Target, the ribosome maturation factor RimM: MQAASRVVRKEITPVVLGRIAGIFGVKGWVKVFSYTEPREAILDYENWLLKRGDAWQEITVEEGKRHGSSVIAKLANVGDRDAAAELVDFDIVVPREELPDTEEREYYWTDLEGLQVVHRNGRSLGRVAYVMATGANDVLVVEGDRECLIPFVMDRFILDVDLARGVISVDWEWD

Starting design, a 65-residue minibinder: SKQFRRFLYVKVVDRLIKKMGFKKYNLSPEQVEKIKKLHRKFMKKNGLEVDEEILEQVMEIYAAR

Predicted complex (target, then binder):
């Protein structure tokens, strides 16, 4: 009966920091579009989680450097262009570091999951499936008729969060 | 922030490419210009200024070499 109680929820929230967007050369290097500032800060992480849809894999970063507006990286066990090409279109994710206890917390992500999302014009956009971290602003991933990504920016795109009623009011047009 | 804008711009371009029925990478110059025009329209609709430098950098990911 208590099999589910043995599943420990992950305490680490993933942060999406970039995208493998191409290959570089013939020796297995990849081109990375880094969201970080500075762009090469993504290389400060020794390990990346790569995500594309439901596919996940962990990979070790052996070396890398800034290359124009992007970054190139040599990943462990990726030795030729065919292997590098398999990684194109994966998002690069790292664990989010927890905030110190002395910092105020506005909302727990688990408190936002499942809330109804309503546009200021009264239209329901669906329900929050999960919250995506970006290393900067968080993003609500809302599932309804269509998937909608909503920046979690209070008093600009998020007008109100009513936890008691289970409703988030927004002013944002994804479509 | 630049970090959030880079993330947002990539996700918006991904969506626009899918909506247009284009292949995700190796876009022709004509397709690139169409996506950029639609991206600017998206930003204006949401009351956001267009960061042309970030838009150009993002479109380089998708453009044919």
């Amino acid at each position: 009966m208590q099999a589910a109680s043995r599943v420990v929820r992950k305490e680490i929230t993933p942060v999406v920091l970039g995208r493998i967007a191409g290959i570089f050369g013939v020796k297995g290097w990849v081109k990375v579009f880094s969201y970080t500032e500075p762009r090469e800060a993504i290389l400060d992480y020794e390990n990346w989680l790569l995500k594309r849809g439901d596919a996940w894999q962990e990979i070790t970063v052996e070396e890398g450097k800034r290359h124009g507006s992007s970054v190139i990286a040599k990943l462990a066990n990726v030795g030729d262009r065919d292997a590098a090409a398999e990684l194109v279109d994966f998002d690069i994710v790292v664990p989010r570091e927890e905030l110190p206890d002395t910092e105020e917390r506005e909302y727990y992500w688990t408190d936002l999951e499942g809330l109804q999302v309503v546009h200021r014009n009264g239209r329901s956009l669906g329900r929050v499936a999960y919250v995506m971290a970006t290393g900067a602003n968080d993003v609500l991933v809302v599932e309804g008729d269509r998937e909608c990504l909503i920046p979690f920016v209070m008093d600009r795109f998020i007008l109100d969060v009513d936890l008691a009623r289970g409703v988030i009011s927004v002013d944002w047009e994804w479509d | 922030s630049k970090q959030f804008r880079r993330f947002l711009y990539v996700k918006v371009v991904d969506r626009l490419i899918k909506k247009m029925g284009f292949k995700k990478y190796n876009l022709s110059p004509e397709q690139v210009e169409k996506i950029k025009k639609l991206h600017r329209k998206f930003m204006k609709k949401n009351g956001l200024e267009v960061d042309e430098e970030i838009l150009e950098q993002v479109m380089e990911i998708y453009a044919a070499r």

The site ran from the target's F33 and Y35 across a largely nonpolar patch around M132 and V139 to W172 and W174, with charged residues such as R19, E37, D89 and D91 alongside. The binder's first helix lay across this surface, its second helix met the tryptophans, and its third covered target F33. All structures and binding effects here are model predictions, not experimental findings. Each candidate was made from, and compared with, the baseline, meaning the best design up to that point.

The first candidate, Y25R/F42M, was annotated as a weaker predicted binder. In a binder loop, Y25 had hydrogen-bonded to target R19 and D89. Arginine instead bonded to the backbone of target A21 and formed a salt bridge with D89, while binder K24 lost its own bridge to that residue. In helix 2, F42 had touched target W172 and W174, but methionine reached only W174. Either swap could have been responsible.

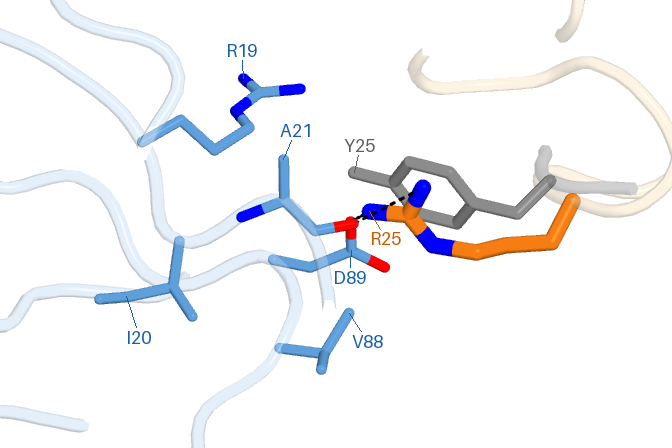
Y25R near target R19, A21, V88 and D89, with the old side chain in gray, the new one in orange and target residues in blue. Each close-up shows one of several predicted models, with close polar atoms joined by dashes; the text goes by what most predictions agree on, which may be fewer bonds.

For F4D/L8V, the predicted binding verdict was unfavorable. In helix 1, F4 had rested against target N137, V139 and P151, and L8 against W172. The binder shifted, bringing D4 to target W109 and V8 to target Y130, V131 and M132. Removing nonpolar bulk at both positions may have unseated the helix.

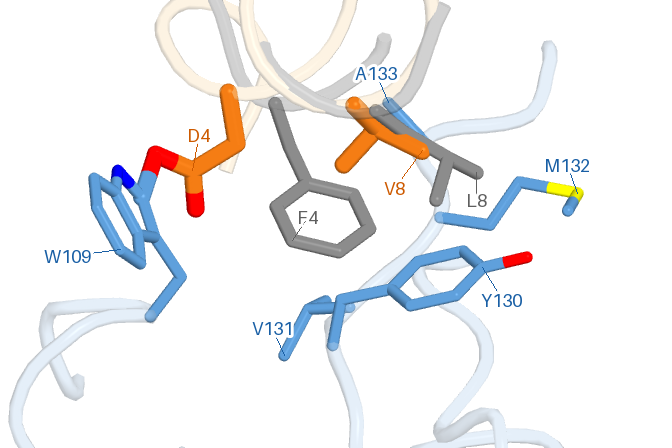
F4D/L8V near target W109, Y130, V131 and M132, with the old binder laid onto the new pose.

Computationally, the binder carrying K11E/V58M bound far less favorably than the baseline. K11 in helix 1 had formed a salt bridge with target D91, and V58 in helix 3 had touched target F33. The candidate could not be placed reliably. Repulsion between the new glutamate and D91 was a plausible cause, though neither swap was tested alone.

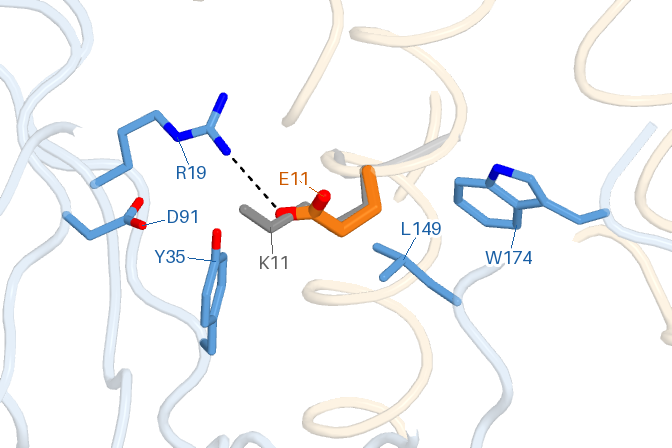
K11E with target R19, Y35, D91, L149 and W174.

The L8K form was predicted to grip the target far less tightly. Leucine had lain against target W172, and with lysine no dependable binding arrangement emerged. A charged group was probably hard to accommodate on this nonpolar part of helix 1.

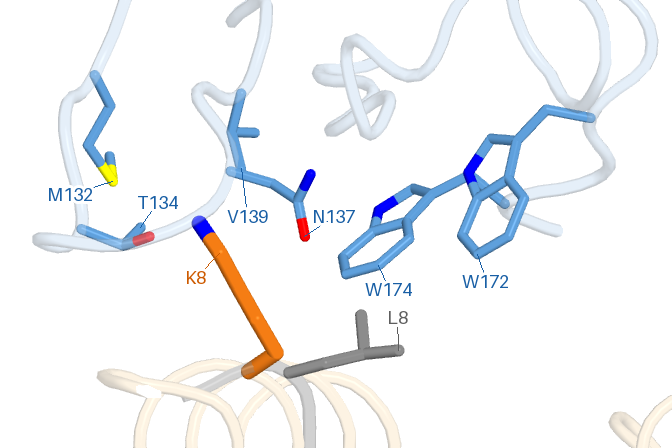
L8K laid onto the earlier design's pose, near target M132, V139, W172 and W174.

With F4E, the modelled binder appeared to bind about as tightly as the baseline. Glutamate gave up the ring's contacts with target V139 and P151 but hydrogen-bonded to N137, and binder F7 gained contact with target V16. These changes may have offset one another. The swap was not kept.

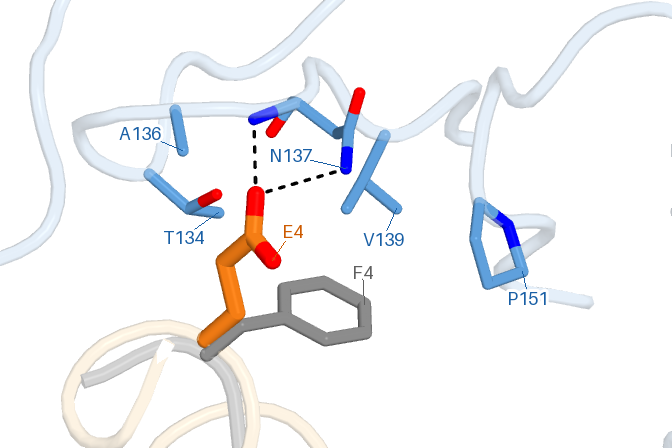
F4E with target N137, V139 and P151.

By the model's reckoning, R15K was about as good a binder as the baseline. In helix 1, arginine had formed a salt bridge with target D175 while sitting near the like-charged target R146. Lysine lost both the attraction and the repulsion, stayed against target W174 and bonded to its backbone. The trade seemed even, and R15 stayed.

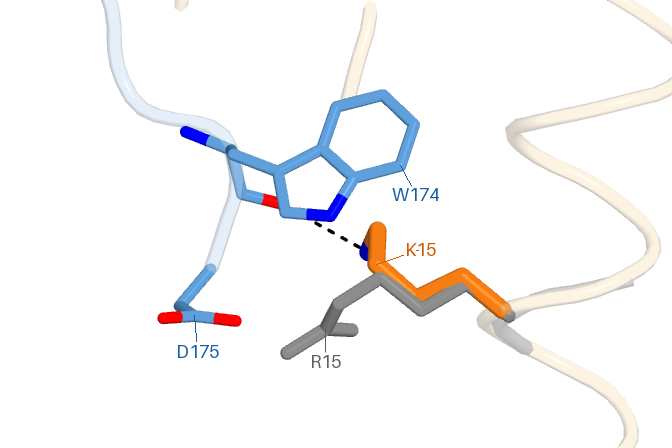
R15K beside target W174 and D175.

K45E was annotated as making little difference to predicted binding. K45 in helix 2 had touched target E173 and bonded to the backbone of D175, whereas glutamate found no lasting partner. Those contacts therefore looked dispensable, and the baseline was unchanged.

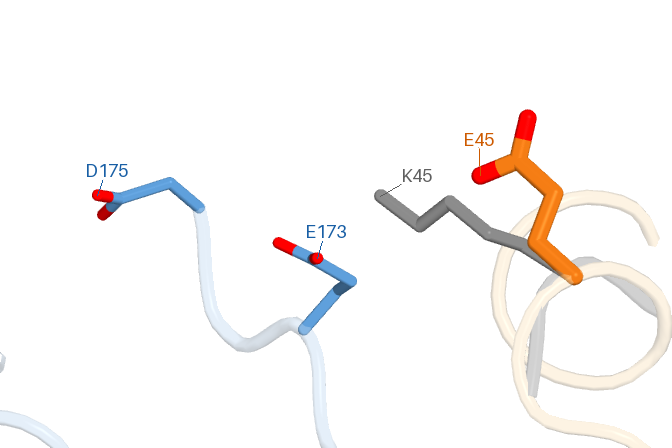
K45E with target E173 and D175.

For L48H, the computed verdict was strongly unfavorable. L48, in the loop after helix 2, had nestled against target F157 and W172. The candidate had no trustworthy placement to inspect, but the more polar, rigid histidine may have fitted this aromatic patch poorly.

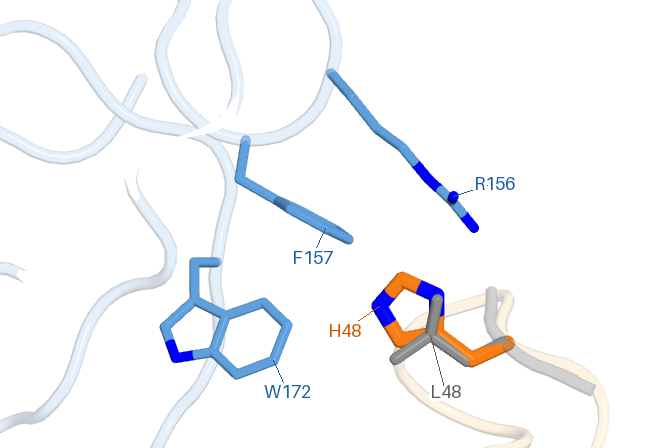
L48H laid onto the earlier design's pose, near target R156, F157 and W172.

In the calculation, K18E/N46R bound more favorably than the baseline. Position 18 in helix 1 made no persistent target contact before or after. At the end of helix 2, R46 kept asparagine's contact with target W172 and its bond to the E173 backbone. Elsewhere, binder Q3, F7 and K11 gained contacts with target T134, V16 and W174 respectively, while binder K45 lost its contacts. These scattered changes did not show which swap helped, and both entered the new baseline.

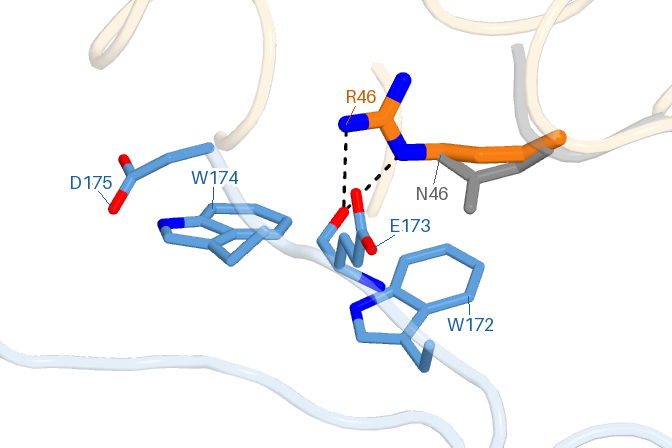
N46R beside target W172, E173, W174 and D175.

The R46Y/Q57F form was predicted to hold the target far less tightly. Y46 preserved arginine's contacts and added target F157. In helix 3, F57 lay against target F33, R39 and S69 but could not replace glutamine's hydrogen bond to R39, and binder R6 lost contact with F33. The lost bond or the lost charge may have outweighed the added aromatic contact.

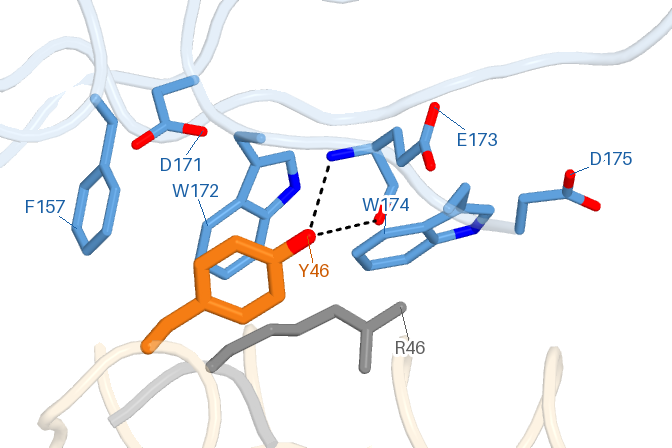
R46Y with target F157, W172 and E173.

With Q3E, the binder appeared in the model to bind more tightly. Near the start of helix 1, glutamine had bonded to the backbone of target V16 and touched Y35 and T134. Glutamate lay along target Y35, T36 and E37 and bonded to the E37 backbone. A carboxylate is a good acceptor for a backbone NH, which may explain why it suited even a loop carrying an acidic residue. Q3E joined the baseline.

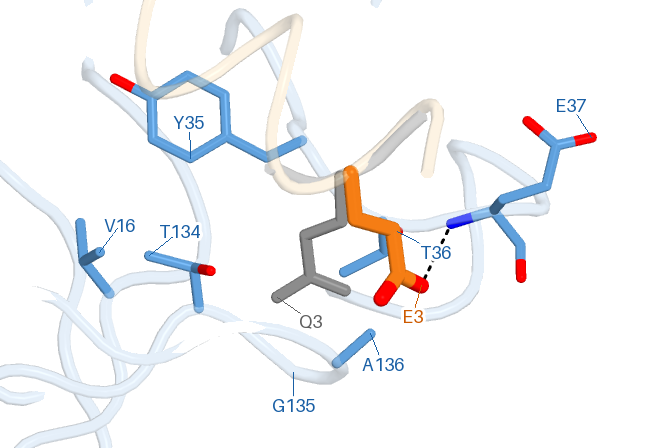
Q3E with target V16, Y35, T36, E37 and T134.

The model rated R6F/L8Y a far weaker binder than the baseline. R6 in helix 1 had bonded to the backbones of target Y35 and T36 and formed a salt bridge with E37. Phenylalanine kept only contact with target F33 and Y35, and binder E3 also lost its backbone bond. Y8 reached more of the target, including L149, P151 and W172, so the lost polar network seemed the likelier cause, although the swaps were not separated.

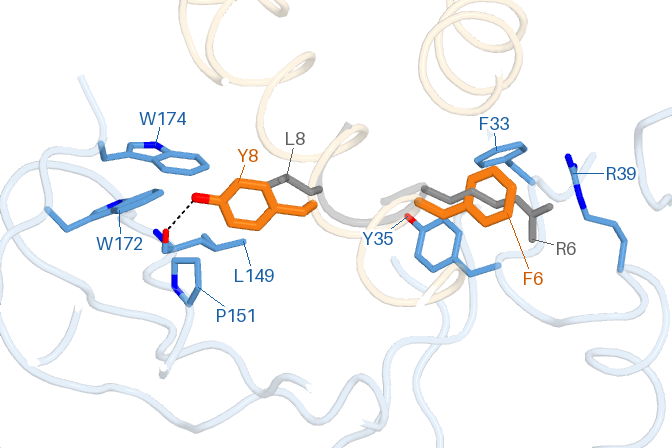
R6F/L8Y with target F33, Y35, L149, P151, W172 and W174.

S1F was annotated as making predicted binding much worse. The binder's terminal serine had only grazed target A136 and N137, and the candidate's position on the target was uncertain. Such light contacts did not explain so large a loss.

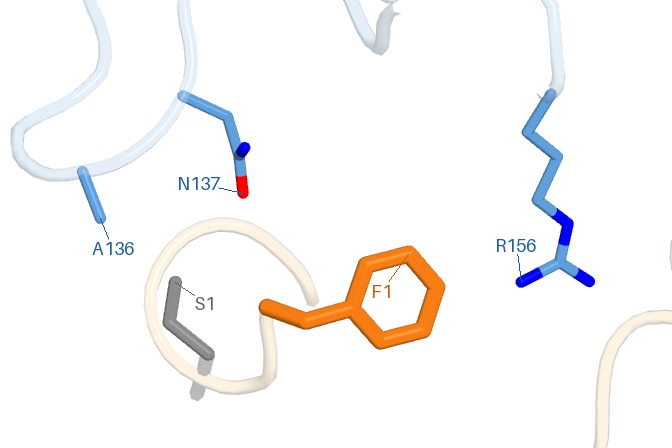
S1F laid onto the earlier design's pose, near target A136, N137 and R156.

For R6T/F42Y, the predicted verdict was strongly unfavorable. Threonine still touched target F33 and Y35 but lacked arginine's backbone bonds and its salt bridge to target E37, which now paired with binder K2. Y42 only brushed the target's tail, where phenylalanine had sat against W172 and W174. Either loss could have mattered.

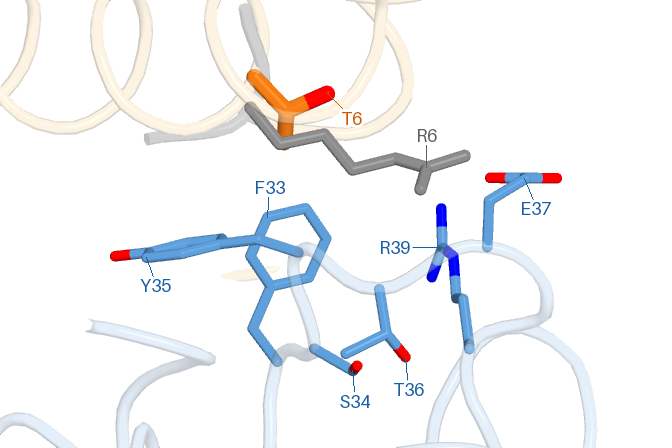
R6T with target F33, Y35, T36, E37 and R39.

Computationally, the F7N binder bound far less favorably than the baseline. From helix 1, F7 had reached target V16, Y35, M132, T134 and V139. Asparagine retained only Y35, the binder shifted, and its F4 and K11 lost contacts too. The large nonpolar ring appeared to anchor the helix in a way a small amide could not.

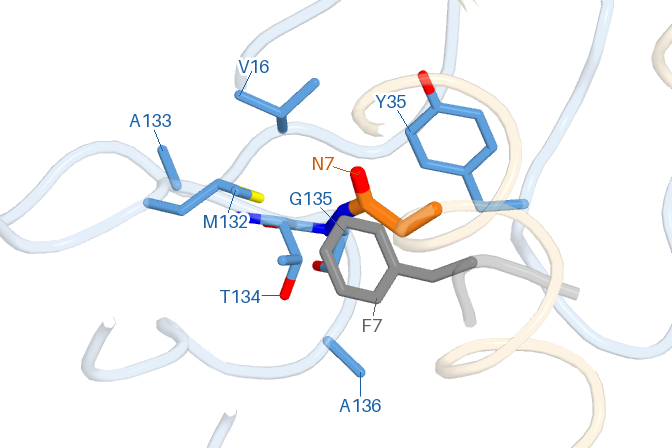
F7N with target V16, Y35, M132 and T134.

The R46W form was predicted to grip less tightly. Tryptophan touched target D171 and W172 but dropped the hydrogen bond to the E173 backbone. Added bulk apparently did not make up for losing that bond or the positive charge.

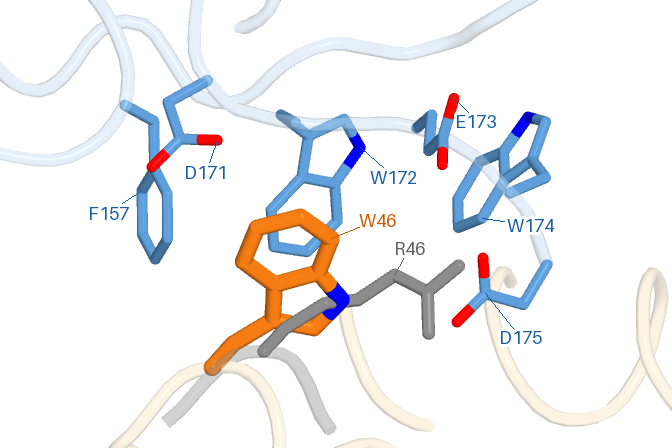
R46W with target D171, W172 and E173.

With V10I/K19I, both in helix 1, the modelled binder appeared to bind less tightly. I10 met target F33 and Y35 as valine had, while I19 lost lysine's faint contact with target D175. Target R19 also switched its hydrogen bond from binder Y25 to binder Y62. The contacts offered no clear explanation.

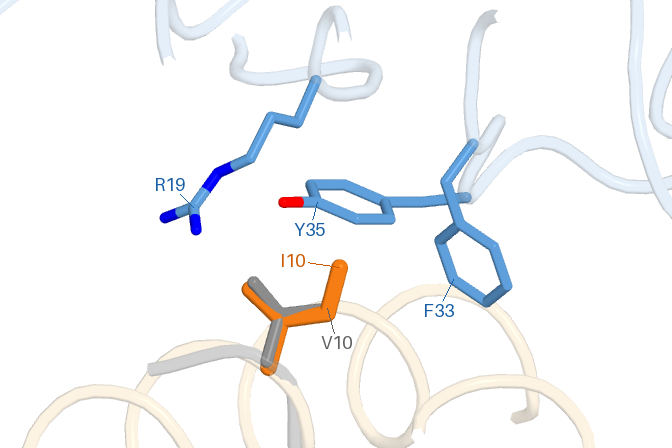
V10I with target R19, F33 and Y35.

By the model's estimate, F7V/R15H was a far weaker binder than the baseline. Valine kept target Y35 and T134 but no longer reached V16, M132 or V139. Histidine kept target W174 and lost R146. As with F7N, the result suggested that position 7 needed a large side chain, though R15H may have contributed.

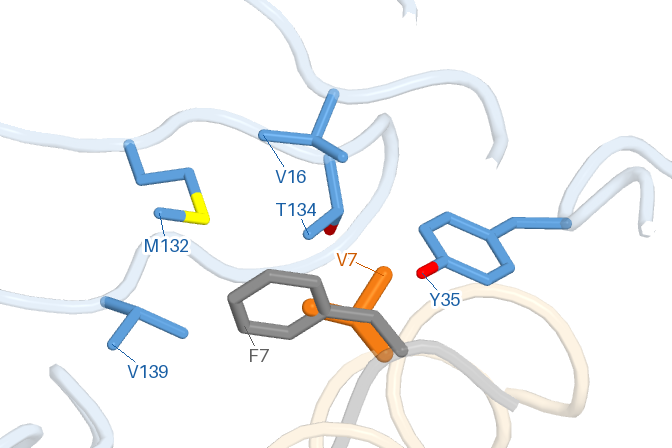
F7V with target V16, Y35, M132, T134 and V139.

The best design overall carried Q3E/K18E/N46R. It was predicted to bind far better than the starting design, and its interface was modelled with confidence.

Final design: SKEFRRFLYVKVVDRLIEKMGFKKYNLSPEQVEKIKKLHRKFMKKRGLEVDEEILEQVMEIYAAR

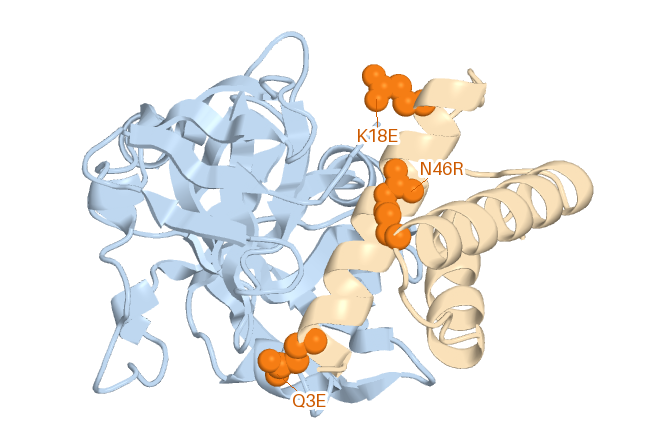
The final complex, with the target in pale blue, the binder in pale orange and the side chains of Q3E/K18E/N46R as orange spheres.

The predictions favored a binder whose first helix carried a nonpolar center with polar anchors beside it. Position 7 called for a large nonpolar ring among target V16, Y35, M132 and V139. Binder L8, F42 and L48 supplied nonpolar cover for the patch formed by target F157, W172 and W174, although F42 was never changed alone. At the target's Y35 to E37 loop, the preferred binder residues were glutamate at 3 and, judging from paired swaps, arginine at 6, both bonding to backbone. Arginine at 46, introduced together with E18, held a backbone bond to target E173. Binder K11 and Y25 also looked worth keeping opposite target D91 and D89, again on paired evidence.

Binder positions 4, 15 and 45 each tolerated a swap without predicted gain. The predictions argued against shrinking F7, putting lysine at 8 or histidine at 48, and adding aromatic bulk at 1 or 46. Candidates that gained aromatic contact while giving up existing hydrogen bonds were repeatedly predicted to bind worse.